Designing an antibody Fv against a clostridial metallopeptidase family protein

An isoleucine on a strand lay at the heart of this site, offering both a hydrophobic side chain and a backbone free to form hydrogen bonds. It belonged to a metallopeptidase family protein from Clostridia, and the binder facing it was an antibody Fv. All structures and binding effects described here were computed, not measured.

Target sequence: MDAFPSINEILEILNEIAEEIPGEFFRRLNKGIILLPDYKLHKNSKDPNKLYVMGEYSSDITGRQIRIYYGSLKKVYHDMPLEILKVKLKDVLLHEFTHHLESLAGENNLEIKDATALAKYMENDF

Starting design: VH: QVQLVQSGAEMKKPGASVKVSCKASGYTSTKDTFHWVRQAPGQGLEWMGWISPSNGETNYAQKFQDWVTMTRDTSINTAYMELRLRSDDTAVYYCARTPGPLRGIAIEDWGQGTLVTVSS VL: DIQMTQSPSFLSASVGDRVTITCRASQGIEKFLAWYQQKPGKAPKLLIYAAEVLHRGVPSRFGGSGSGTEFTLTISSLQPEDFATYYCQQGEETSMTFGPGTKVEIK

A model of the two together, with the target as the first chain:
């Protein structure tokens, strides 16, 4: 019985998933997507019912970034079969891209066409 | 398995420009980020800038803002760095890349370097 | 600009020694830090990203730690192939900065 994938194995899976996303949807995601080794607890998390943040989108004056927390993934998805884990990882990543889409639509009307294209792409995954 | 192959060494005078090419082979992603990093003889690494994979946007270090132009041609997997040369620009110029659509802080692949010598 | 410093600038060590190199950032960079190894006449090689994660194929004797403004690279038992110059790098997407390097030489 294999343990949860290593962080480098998760990175490879996330790269495969993200490669399927059209390049124009990465526009203005200038800080990229980063896989962090830590877990992160939601600010409303309470013992014993901990709430883990698996992904998050950030936008500030320095740029736009998607963060994925390996430690949180491990806490929430330990023991999950690999094929199901890949589906869950895709869901996490696309959720954060939805936040990126929403941010682009709210800040730049010239980018509305790109946001619409992303929304159509993501609609096919639901 | 991905290789970055740079154009050959150049000998130039101050005031001339140099254009260094960097051809990627063995990879298929247009989402890579290309960086240029230089190293003067006996000195450390100095980041010059990058090109965004999403739209060709560039970001130059402040020191190089008025002196460097970085471009890429995704159809032939080639990046270019053009620099207006000053007498203190003798260095090895590396192209490098952050692979895939996941763009962390890591620069994974490096070219062999191109020596540019500036002498009067 | 985020300035990076490293200490020591130079160290002399024997095979088998434990080596620790420190990198400091002028402001908080969370875990957006990488470590590189460079041998004379060669391009740098990535060792560690996200402050603590070993890149694929990097020997387990290398380790990284830190967050915020202070980071360390540790080599638990120095090997002959580890004599090189080591650089840290902050990975802010809008700008990037290398540390000045730490040269590790044979005692």
């Amino acid at each position: 019985m294999d343990a949860f994938p290593s962080i480098n194995e998760i990175l490879e899976i996330l790269n495969e998933i993200a490669e399927e996303i059209p390049g124009e949807f990465f526009r203005r995601l200038n800080k990229g997507i980063i896989l962090l080794p830590d877990y992160k607890l939601h600010k409303n998390s309470k013992d014993p019912n901990k709430l883990y943040v698996m992904g998050e989108y950030s936008s500030d004056i320095t740029g736009r970034q998607i963060r994925i927390y390996y430690g949180s993934l491990k806490k929430v998805y330990h023991d999950m079969p690999l094929e199901i884990l890949k589906v869950k990882l895709k869901d996490v990543l696309l959720h954060e891209f939805t936040h990126h889409l929403e941010s682009l639509a709210g800040e730049n009307n010239l980018e509305i066409k790109d946001a619409t294209a992303l929304a159509k792409y993501m609609e096919n995954d639901f | 398995q991905v290789q970055l192959v740079q154009s050959g060494a150049e000998m130039k005078k101050p005031g001339a420009s140099v254009k260094v090419s960097c051809k990627a082979s063995g990879y298929t992603s247009t989402k890579d980020t290309f960086h240029w990093v230089r190293q003067a003889p006996g000195q450390g690494l100095e980041w010059m800038g990058w090109i965004s994979p999403s739209n060709g946007e560039t970001n130059y270090a402040q020191k190089f803002q008025d002196w460097v132009t970085m471009t890429r041609d995704t159809s032939i997997n080639t990046a270019y760095m053009e620099l207006r040369l000053r007498s203190d620009d003798t260095a090895v110029y590396y192209c490098a890349r952050t692979p895939g659509p996941l763009r962390g802080i890591a620069i994974e692949d490096w070219g062999q370097g191109t020596l540019v010598t500036v002498s009067s | 600009d985020i300035q990076m410093t490293q200490s020591p600038s130079f160290l002399s060590a024997s095979v088998g020694d434990r080596v620790t190199i420190t990198c400091r950032a002028s402001q908080g960079i969370e875990k957006f830090l990488a470590w590189y190894q460079q041998k004379p006449g060669k391009a740098p090689k990535l060792l560690i990203y996200a402050a603590e994660v070993l890149h694929r194929g990097v020997p387990s004797r290398f380790g990284g730690s830190g967050s915020g403004t202070e980071f360390t690279l540790t080599i638990s038992s120095l090997q002959p192939e580890d004599f090189a110059t080591y650089y840290c790098q902050q990975g802010e997407e809008t700008s990037m900065t290398f540390g000045p390097g730490t040269k590790v030489e044979i005692k």

Numbering runs sequentially along each chain rather than following an antibody scheme. At the start, CDR-H3 reached that isoleucine, target Ile33, and the neighboring helix bearing Leu11, Leu14 and Asn15. CDR-H1 met target Glu19 and Phe26, while the light chain covered target Ile34, Leu36 and Pro37 and formed salt bridges around them.

Design 1. Light-chain Glu92Tyr, in CDR-L3, scored above the starting design and became the running best. The glutamate had only grazed target Lys31 and Thr62, whereas the tyrosine hydrogen-bonded to that lysine through its own backbone. Since the ring did not make the bond, the benefit may have come from how the loop settled.

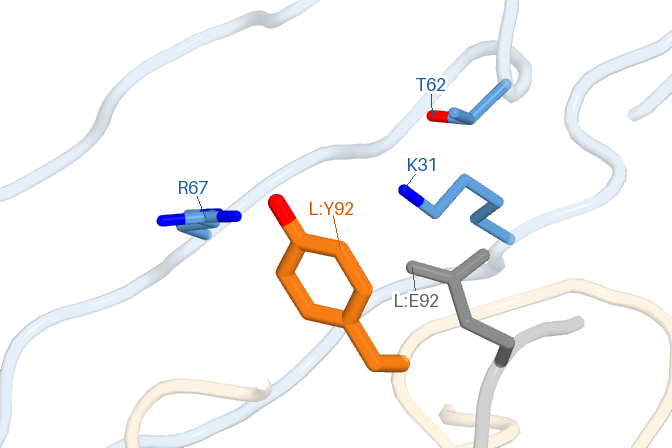
Light-chain Glu92Tyr near target Lys31, Thr62 and Arg67, with the old side chain gray, the new one orange and target residues blue. The close-ups each come from a single predicted structure, whose polar contacts are dashed; the discussion ignores those that don't recur across predictions.

Design 2. Heavy-chain Lys31Trp/Glu57Tyr/Arg103Leu with light-chain Arg56Thr scored far below the running best. The new heavy-chain residues all packed against the target, but hydrogen bonds to the backbone of target Ile21, Arg28 and Asn30 disappeared, as did the light-chain salt bridge to target Glu12. Packing seemed a poor exchange for these polar contacts, though no single mutation could be blamed.

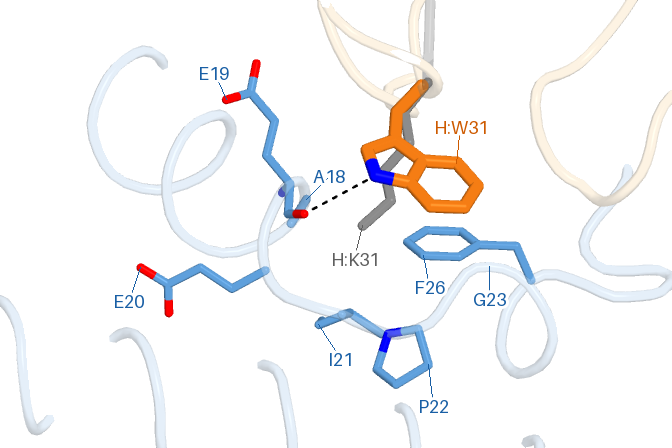
Heavy-chain Lys31Trp beside target Glu19, Ile21, Pro22, Gly23 and Phe26.

Design 3. Heavy-chain Gly100Ser, in CDR-H3, had an essentially neutral predicted effect and was not kept. Neither residue did more than brush the target. Next door, heavy-chain Pro101 moved from target Ala18 and Phe26 to Leu11 and Leu14, apparently trading one hydrophobic patch for another.

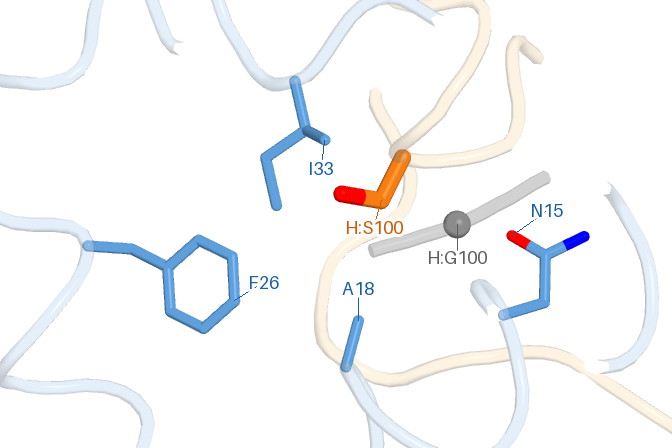
Heavy-chain Gly100Ser with target Asn15, Ala18, Phe26 and Ile33.

Design 4. Light-chain Glu30Arg, in CDR-L1, was predicted to destabilize the complex severely. The glutamate had formed a salt bridge with target Arg67, and the mutation put two positive charges side by side. A new hydrogen bond to target Tyr69 evidently could not make up for turning attraction into repulsion.

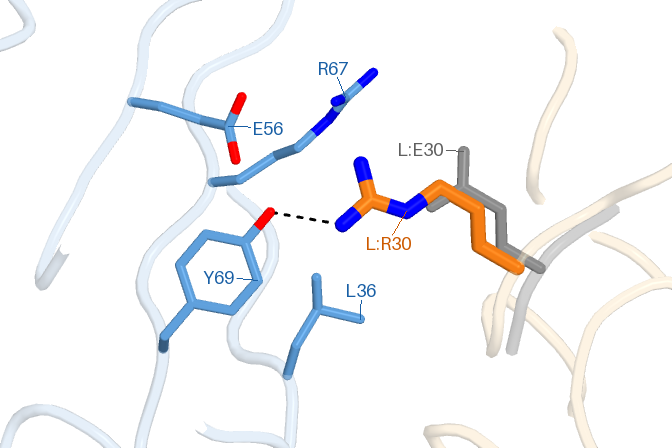
Light-chain Glu30Arg near target Arg67 and Tyr69.

Design 5. Heavy-chain Pro99Phe/Arg103Trp with light-chain Leu54Gly/Arg56Gly scored about level with the running best and was set aside. The phenylalanine rested on target Asn15, and the tryptophan spread along the target loop from Leu29 to Gly32. Hydrogen bonds to target Asn15 and Asn30 were lost, along with the salt bridge to Glu12, so gains and losses may have canceled.

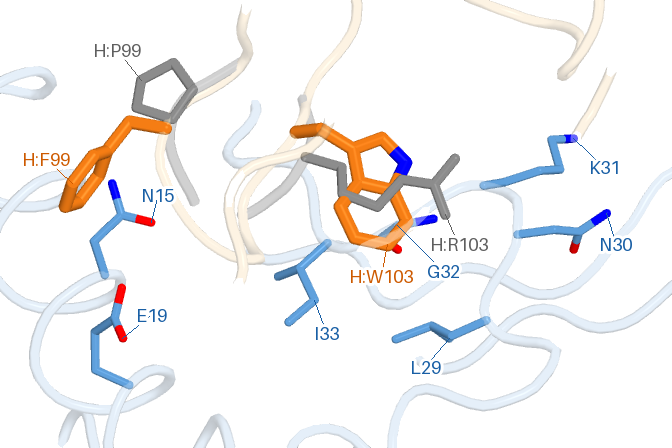
Heavy-chain Pro99Phe/Arg103Trp with target Asn15 and Leu29 through Ile33.

Design 6. Heavy-chain Pro101Val was predicted to stabilize the complex and was carried forward. The proline had lain against target Asn15, Ala18 and Phe26. Valine instead nestled among target Leu11, Leu14, Asn15 and Ile33, partly taking over from heavy-chain Leu102, and its backbone hydrogen-bonded to target Asn15 and Ile34. Replacing proline frees a backbone NH and relaxes the chain, which probably helped CDR-H3 pair with the target strand while burying a branched side chain.

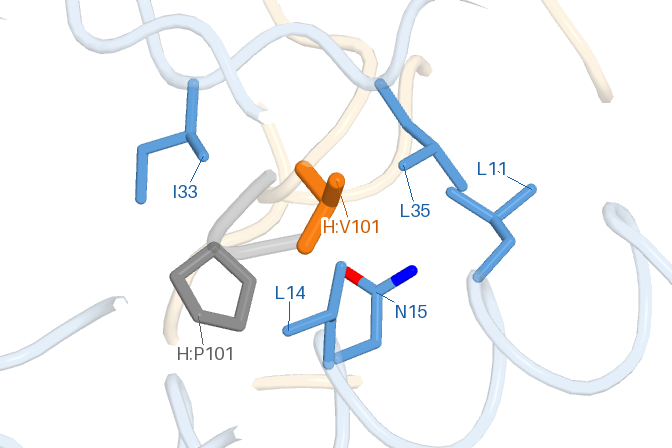
Heavy-chain Pro101Val among target Leu11, Leu14, Asn15 and Ile33, with the old binder laid onto the new pose.

Design 7. For heavy-chain Ser54Asn/Val101Asn with light-chain Leu54Phe/Thr94Leu, the predicted effect was strongly negative. Heavy-chain Asn54 gained contacts with target Gly23 and Phe26, but Asn101 in CDR-H3 gave up all the valine's packing. Light-chain Leu94 also lost touch with target Lys31, and heavy-chain Asp32 came near the like charge of target Glu19. Losing the valine was a plausible cause, though this design did not isolate it.

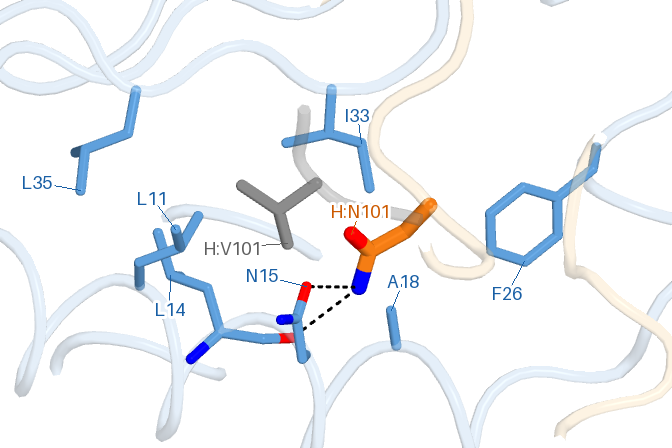
Heavy-chain Val101Asn with target Leu11, Leu14, Asn15 and Ile33.

Design 8. Heavy-chain Glu57Leu with light-chain Glu30Asp/Phe32Tyr/Tyr49His was expected to hurt badly. Light-chain Tyr32 added hydrogen bonds to target Gln65 and Arg67, but the shorter light-chain Asp30 lost the salt bridge to that arginine and sat near target Asp38, another acid. Hydrogen bonds to target Asn8 and Arg28 also went, and heavy-chain Val101 slipped off target Leu11 and Leu14. Any of these losses could have contributed.

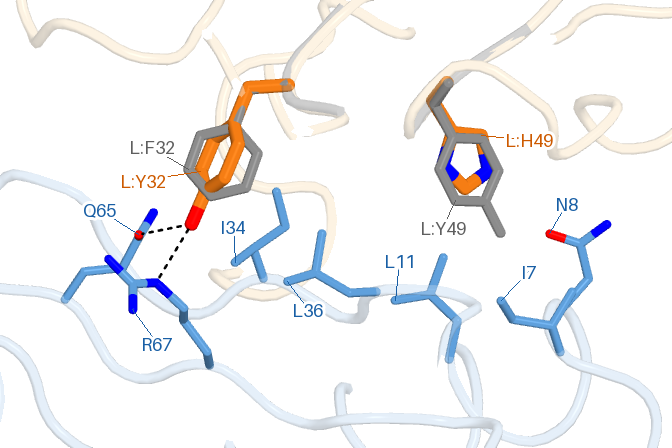
Light-chain Phe32Tyr/Tyr49His with target Asn8, Ile34, Gln65 and Arg67.

Design 9. Heavy-chain Arg103His with light-chain Thr94Val had a positive predicted effect, and both mutations joined the running best. The arginine had by now packed only against target Gly32, while histidine touched Asn30, Lys31 and Gly32 in that loop and hydrogen-bonded to the glycine's backbone. The valine kept the threonine's contacts with target Asn30 and Lys31. The compact polar ring may have fitted the loop better, but the credit belonged to the pair.

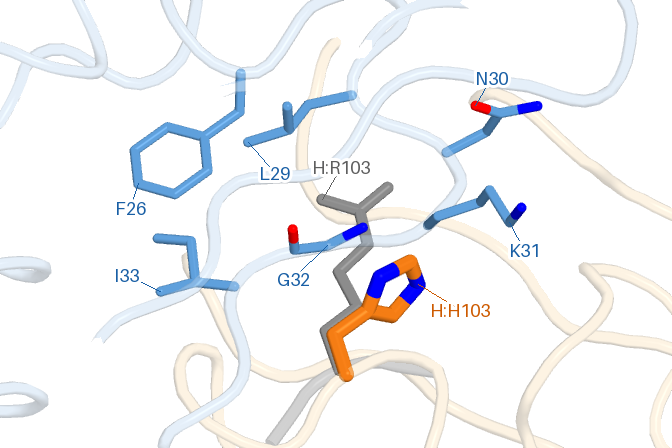
Heavy-chain Arg103His beside target Asn30, Lys31 and Gly32.

Design 10. Heavy-chain Val101Gln scored far below the running best. Glutamine left the patch formed by target Leu11, Leu14 and Ile33 and lay against target Phe26, while the CDR-H3 backbone lost its hydrogen bonds to target Asn15. As a lone mutation, it supported what the earlier asparagine had suggested: a polar amide seemed ill suited to this hydrophobic spot.

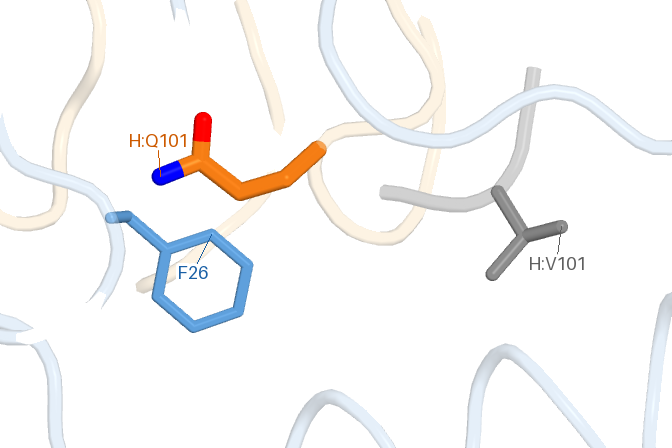
Heavy-chain Val101Gln near target Phe26, with the old binder laid onto the new pose.

Design 11. Heavy-chain Pro53Ser/Gly100Pro/Ile105Ser with light-chain Phe32Leu was expected to help and became the running best. Heavy-chain Pro100 exchanged the glycine's hydrogen bond to target Asn15 for packing against target Ala18 and a backbone pairing with Ile33, and heavy-chain Pro99 settled onto that asparagine. Heavy-chain Ser53 made no lasting contact, while heavy-chain Ser105 and light-chain Leu32 touched less of the target than their predecessors. A better seated CDR-H3 may have outweighed the lost packing, although the mutations were not separated.

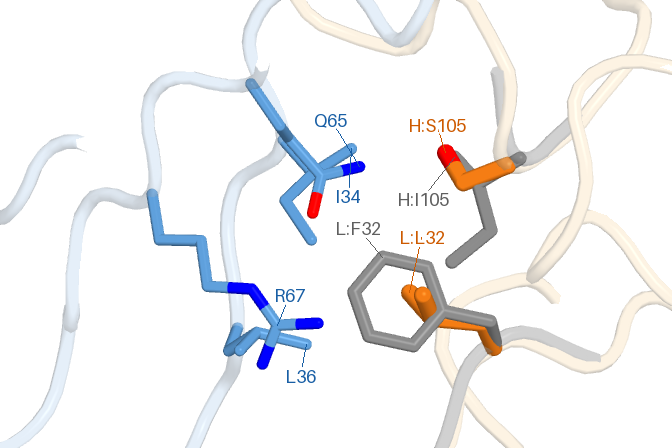
Light-chain Phe32Leu and heavy-chain Ile105Ser with target Ile34, Leu36, Gln65 and Arg67.

Design 12. Heavy-chain Tyr27Asn, in CDR-H1, was predicted to make little difference and was dropped. Neither the large ring nor the small amide held a steady contact with the target.

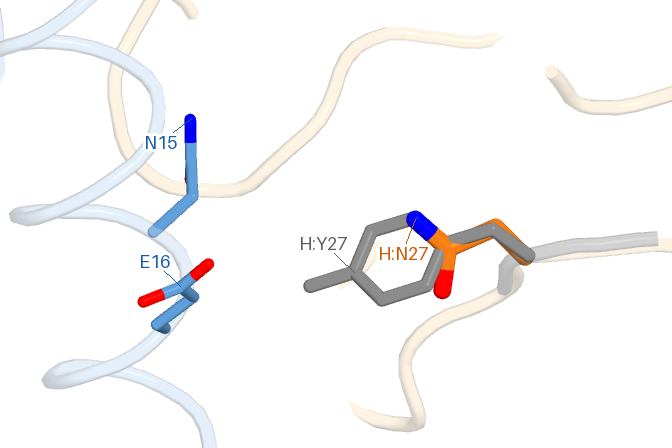
Heavy-chain Tyr27Asn with target Asn15 and Glu16.

Design 13. Heavy-chain Pro100Ser/His103Arg with light-chain Leu32Phe/Glu93Ser was predicted to destabilize the complex. Heavy-chain Ser100 lost the proline's hold on target Ala18 and Ile33, and the arginine lay at target Asn8 and Leu11, whereas histidine had met Gly32. The phenylalanine regained target Leu36 and Arg67, and light-chain position 93 stayed out of contact. The pattern suggested that CDR-H3 had shifted at a cost the restored ring did not repay.

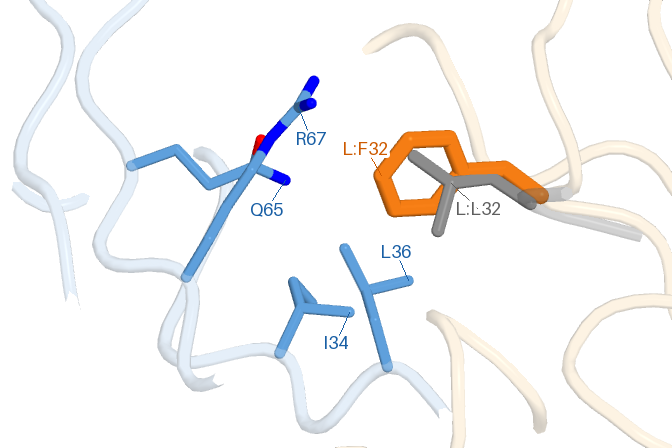
Light-chain Leu32Phe with target Ile34, Leu36, Gln65 and Arg67.

Design 14. Heavy-chain Tyr27Phe scored on a par with the running best, which stayed in place. The mutation removed only a hydroxyl, at a position that engaged the target neither before nor after.

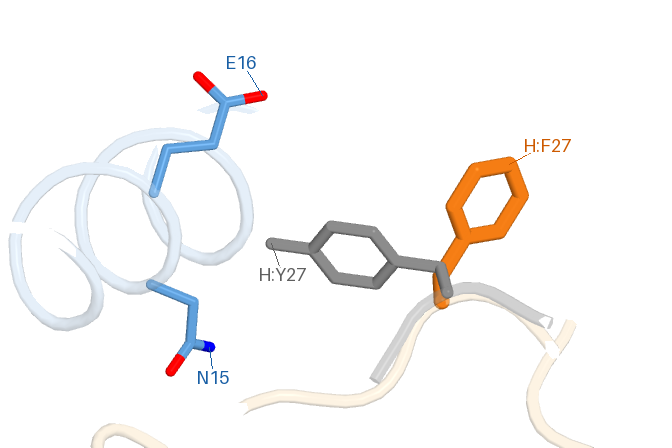
Heavy-chain Tyr27Phe with target Asn15 and Glu16.

Design 15. With heavy-chain Val101Pro/His103Arg and light-chain Tyr92Gly/Val94Thr, the predicted effect was negative. Proline still reached target Leu11 and Leu14 but lost the packing against Ile33 and the hydrogen bond to Asn15. The arginine bonded to target Asn30 instead of Gly32, and light-chain Gly92 lost the bond to target Lys31, while the threonine preserved the contacts at light-chain position 94. Several earlier gains were undone together, so the cost may have been shared.

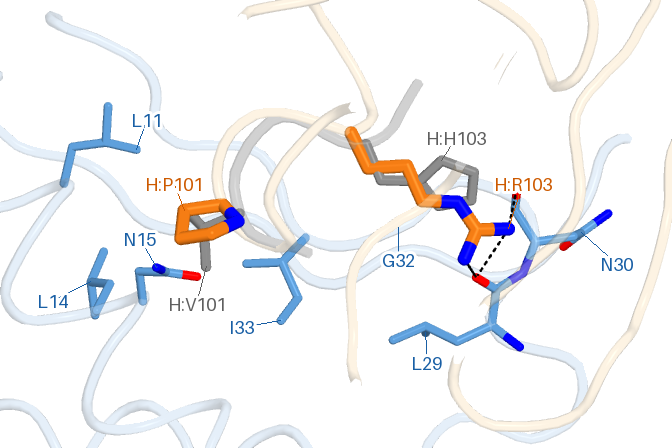
Heavy-chain Val101Pro/His103Arg with target Leu11, Leu14, Asn15, Asn30, Gly32 and Ile33.

Design 16. Heavy-chain Pro100Ser/Leu102Asn was expected neither to help nor to hurt appreciably and was not adopted. Both positions lost their packing but stayed paired with the backbone of target Ile33, and they added hydrogen bonds to target Asn15 and Leu35. Heavy-chain His103 moved toward target Ile7 and Leu11. Polar side chains seemed tolerable on either side of the valine while the backbone pairing survived.

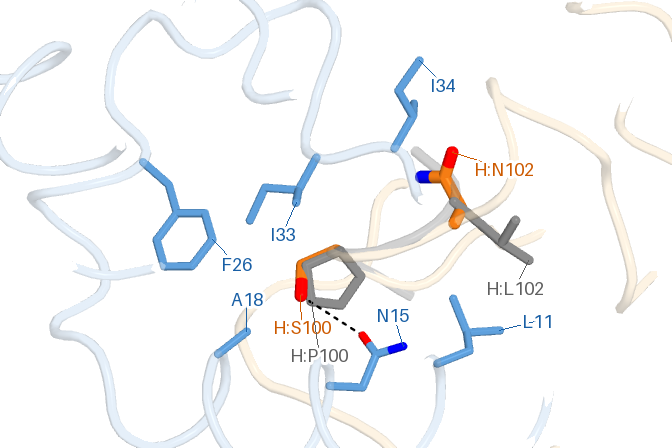
Heavy-chain Pro100Ser/Leu102Asn with target Leu11, Asn15, Ala18 and Ile33.

Design 17. Heavy-chain Ser29His/Lys31Val scored about the same as the running best and was left out. Histidine kept the serine's hydrogen bond to target Glu19, while valine gave up the lysine's bonds to the backbone of target Glu19 and Ile21 but still touched Phe26. Both new residues packed against that glutamate, perhaps offsetting the loss.

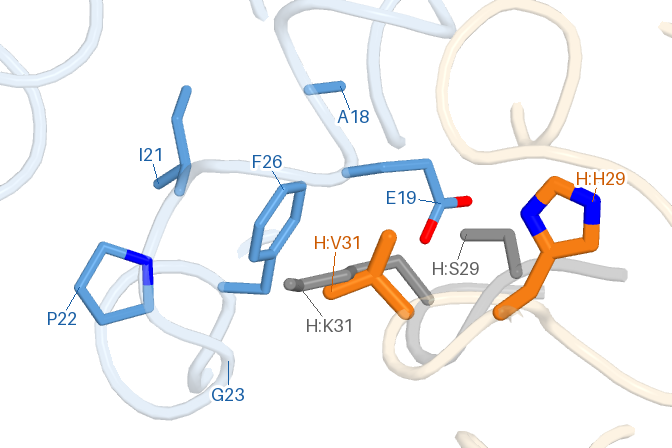
Heavy-chain Ser29His/Lys31Val near target Glu19, Ile21 and Phe26.

The overall best was design 11, which scored far above the start and had a confidently predicted interface. It carried heavy-chain Pro53Ser/Gly100Pro/Pro101Val/Arg103His/Ile105Ser and light-chain Phe32Leu/Glu92Tyr/Thr94Val.

Final design: VH: QVQLVQSGAEMKKPGASVKVSCKASGYTSTKDTFHWVRQAPGQGLEWMGWISSSNGETNYAQKFQDWVTMTRDTSINTAYMELRLRSDDTAVYYCARTPPVLHGSAIEDWGQGTLVTVSS VL: DIQMTQSPSFLSASVGDRVTITCRASQGIEKLLAWYQQKPGKAPKLLIYAAEVLHRGVPSRFGGSGSGTEFTLTISSLQPEDFATYYCQQGYEVSMTFGPGTKVEIK

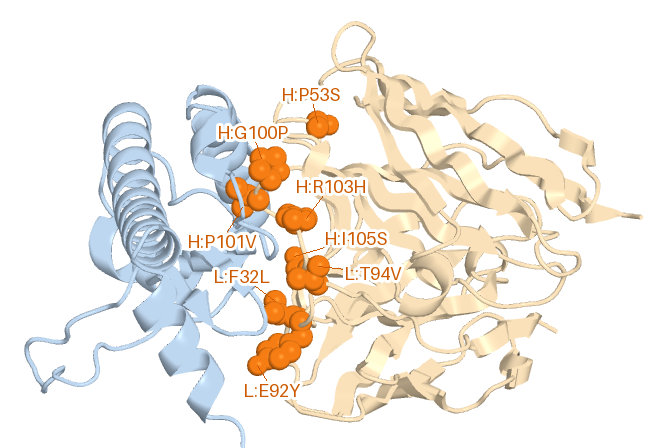
The whole final complex, with the target pale blue, the binder pale orange and side chains that differ from the start as orange spheres.

Against this target, the predictions favored a CDR-H3 that paired its backbone with target Ile33 and placed a compact hydrophobic side chain at heavy-chain position 101, against target Leu11, Leu14 and Ile33. Valine was the best of those tried there. They also favored glutamate at light-chain position 30, opposite target Arg67, and tyrosine at light-chain position 92, beside target Lys31. Heavy-chain Pro100 and His103 and the aliphatic light-chain Leu32 and Val94 rounded out the interface, although their support came only from combined mutations.

Heavy-chain position 27 appeared tolerant, as did heavy-chain positions 29, 31 and 102 in the pairs tested. The predictions argued against a polar amide at heavy-chain position 101 and a positive charge facing target Arg67 and, more tentatively, against shortening the glutamate that met it or surrendering several polar contacts at once for extra bulk.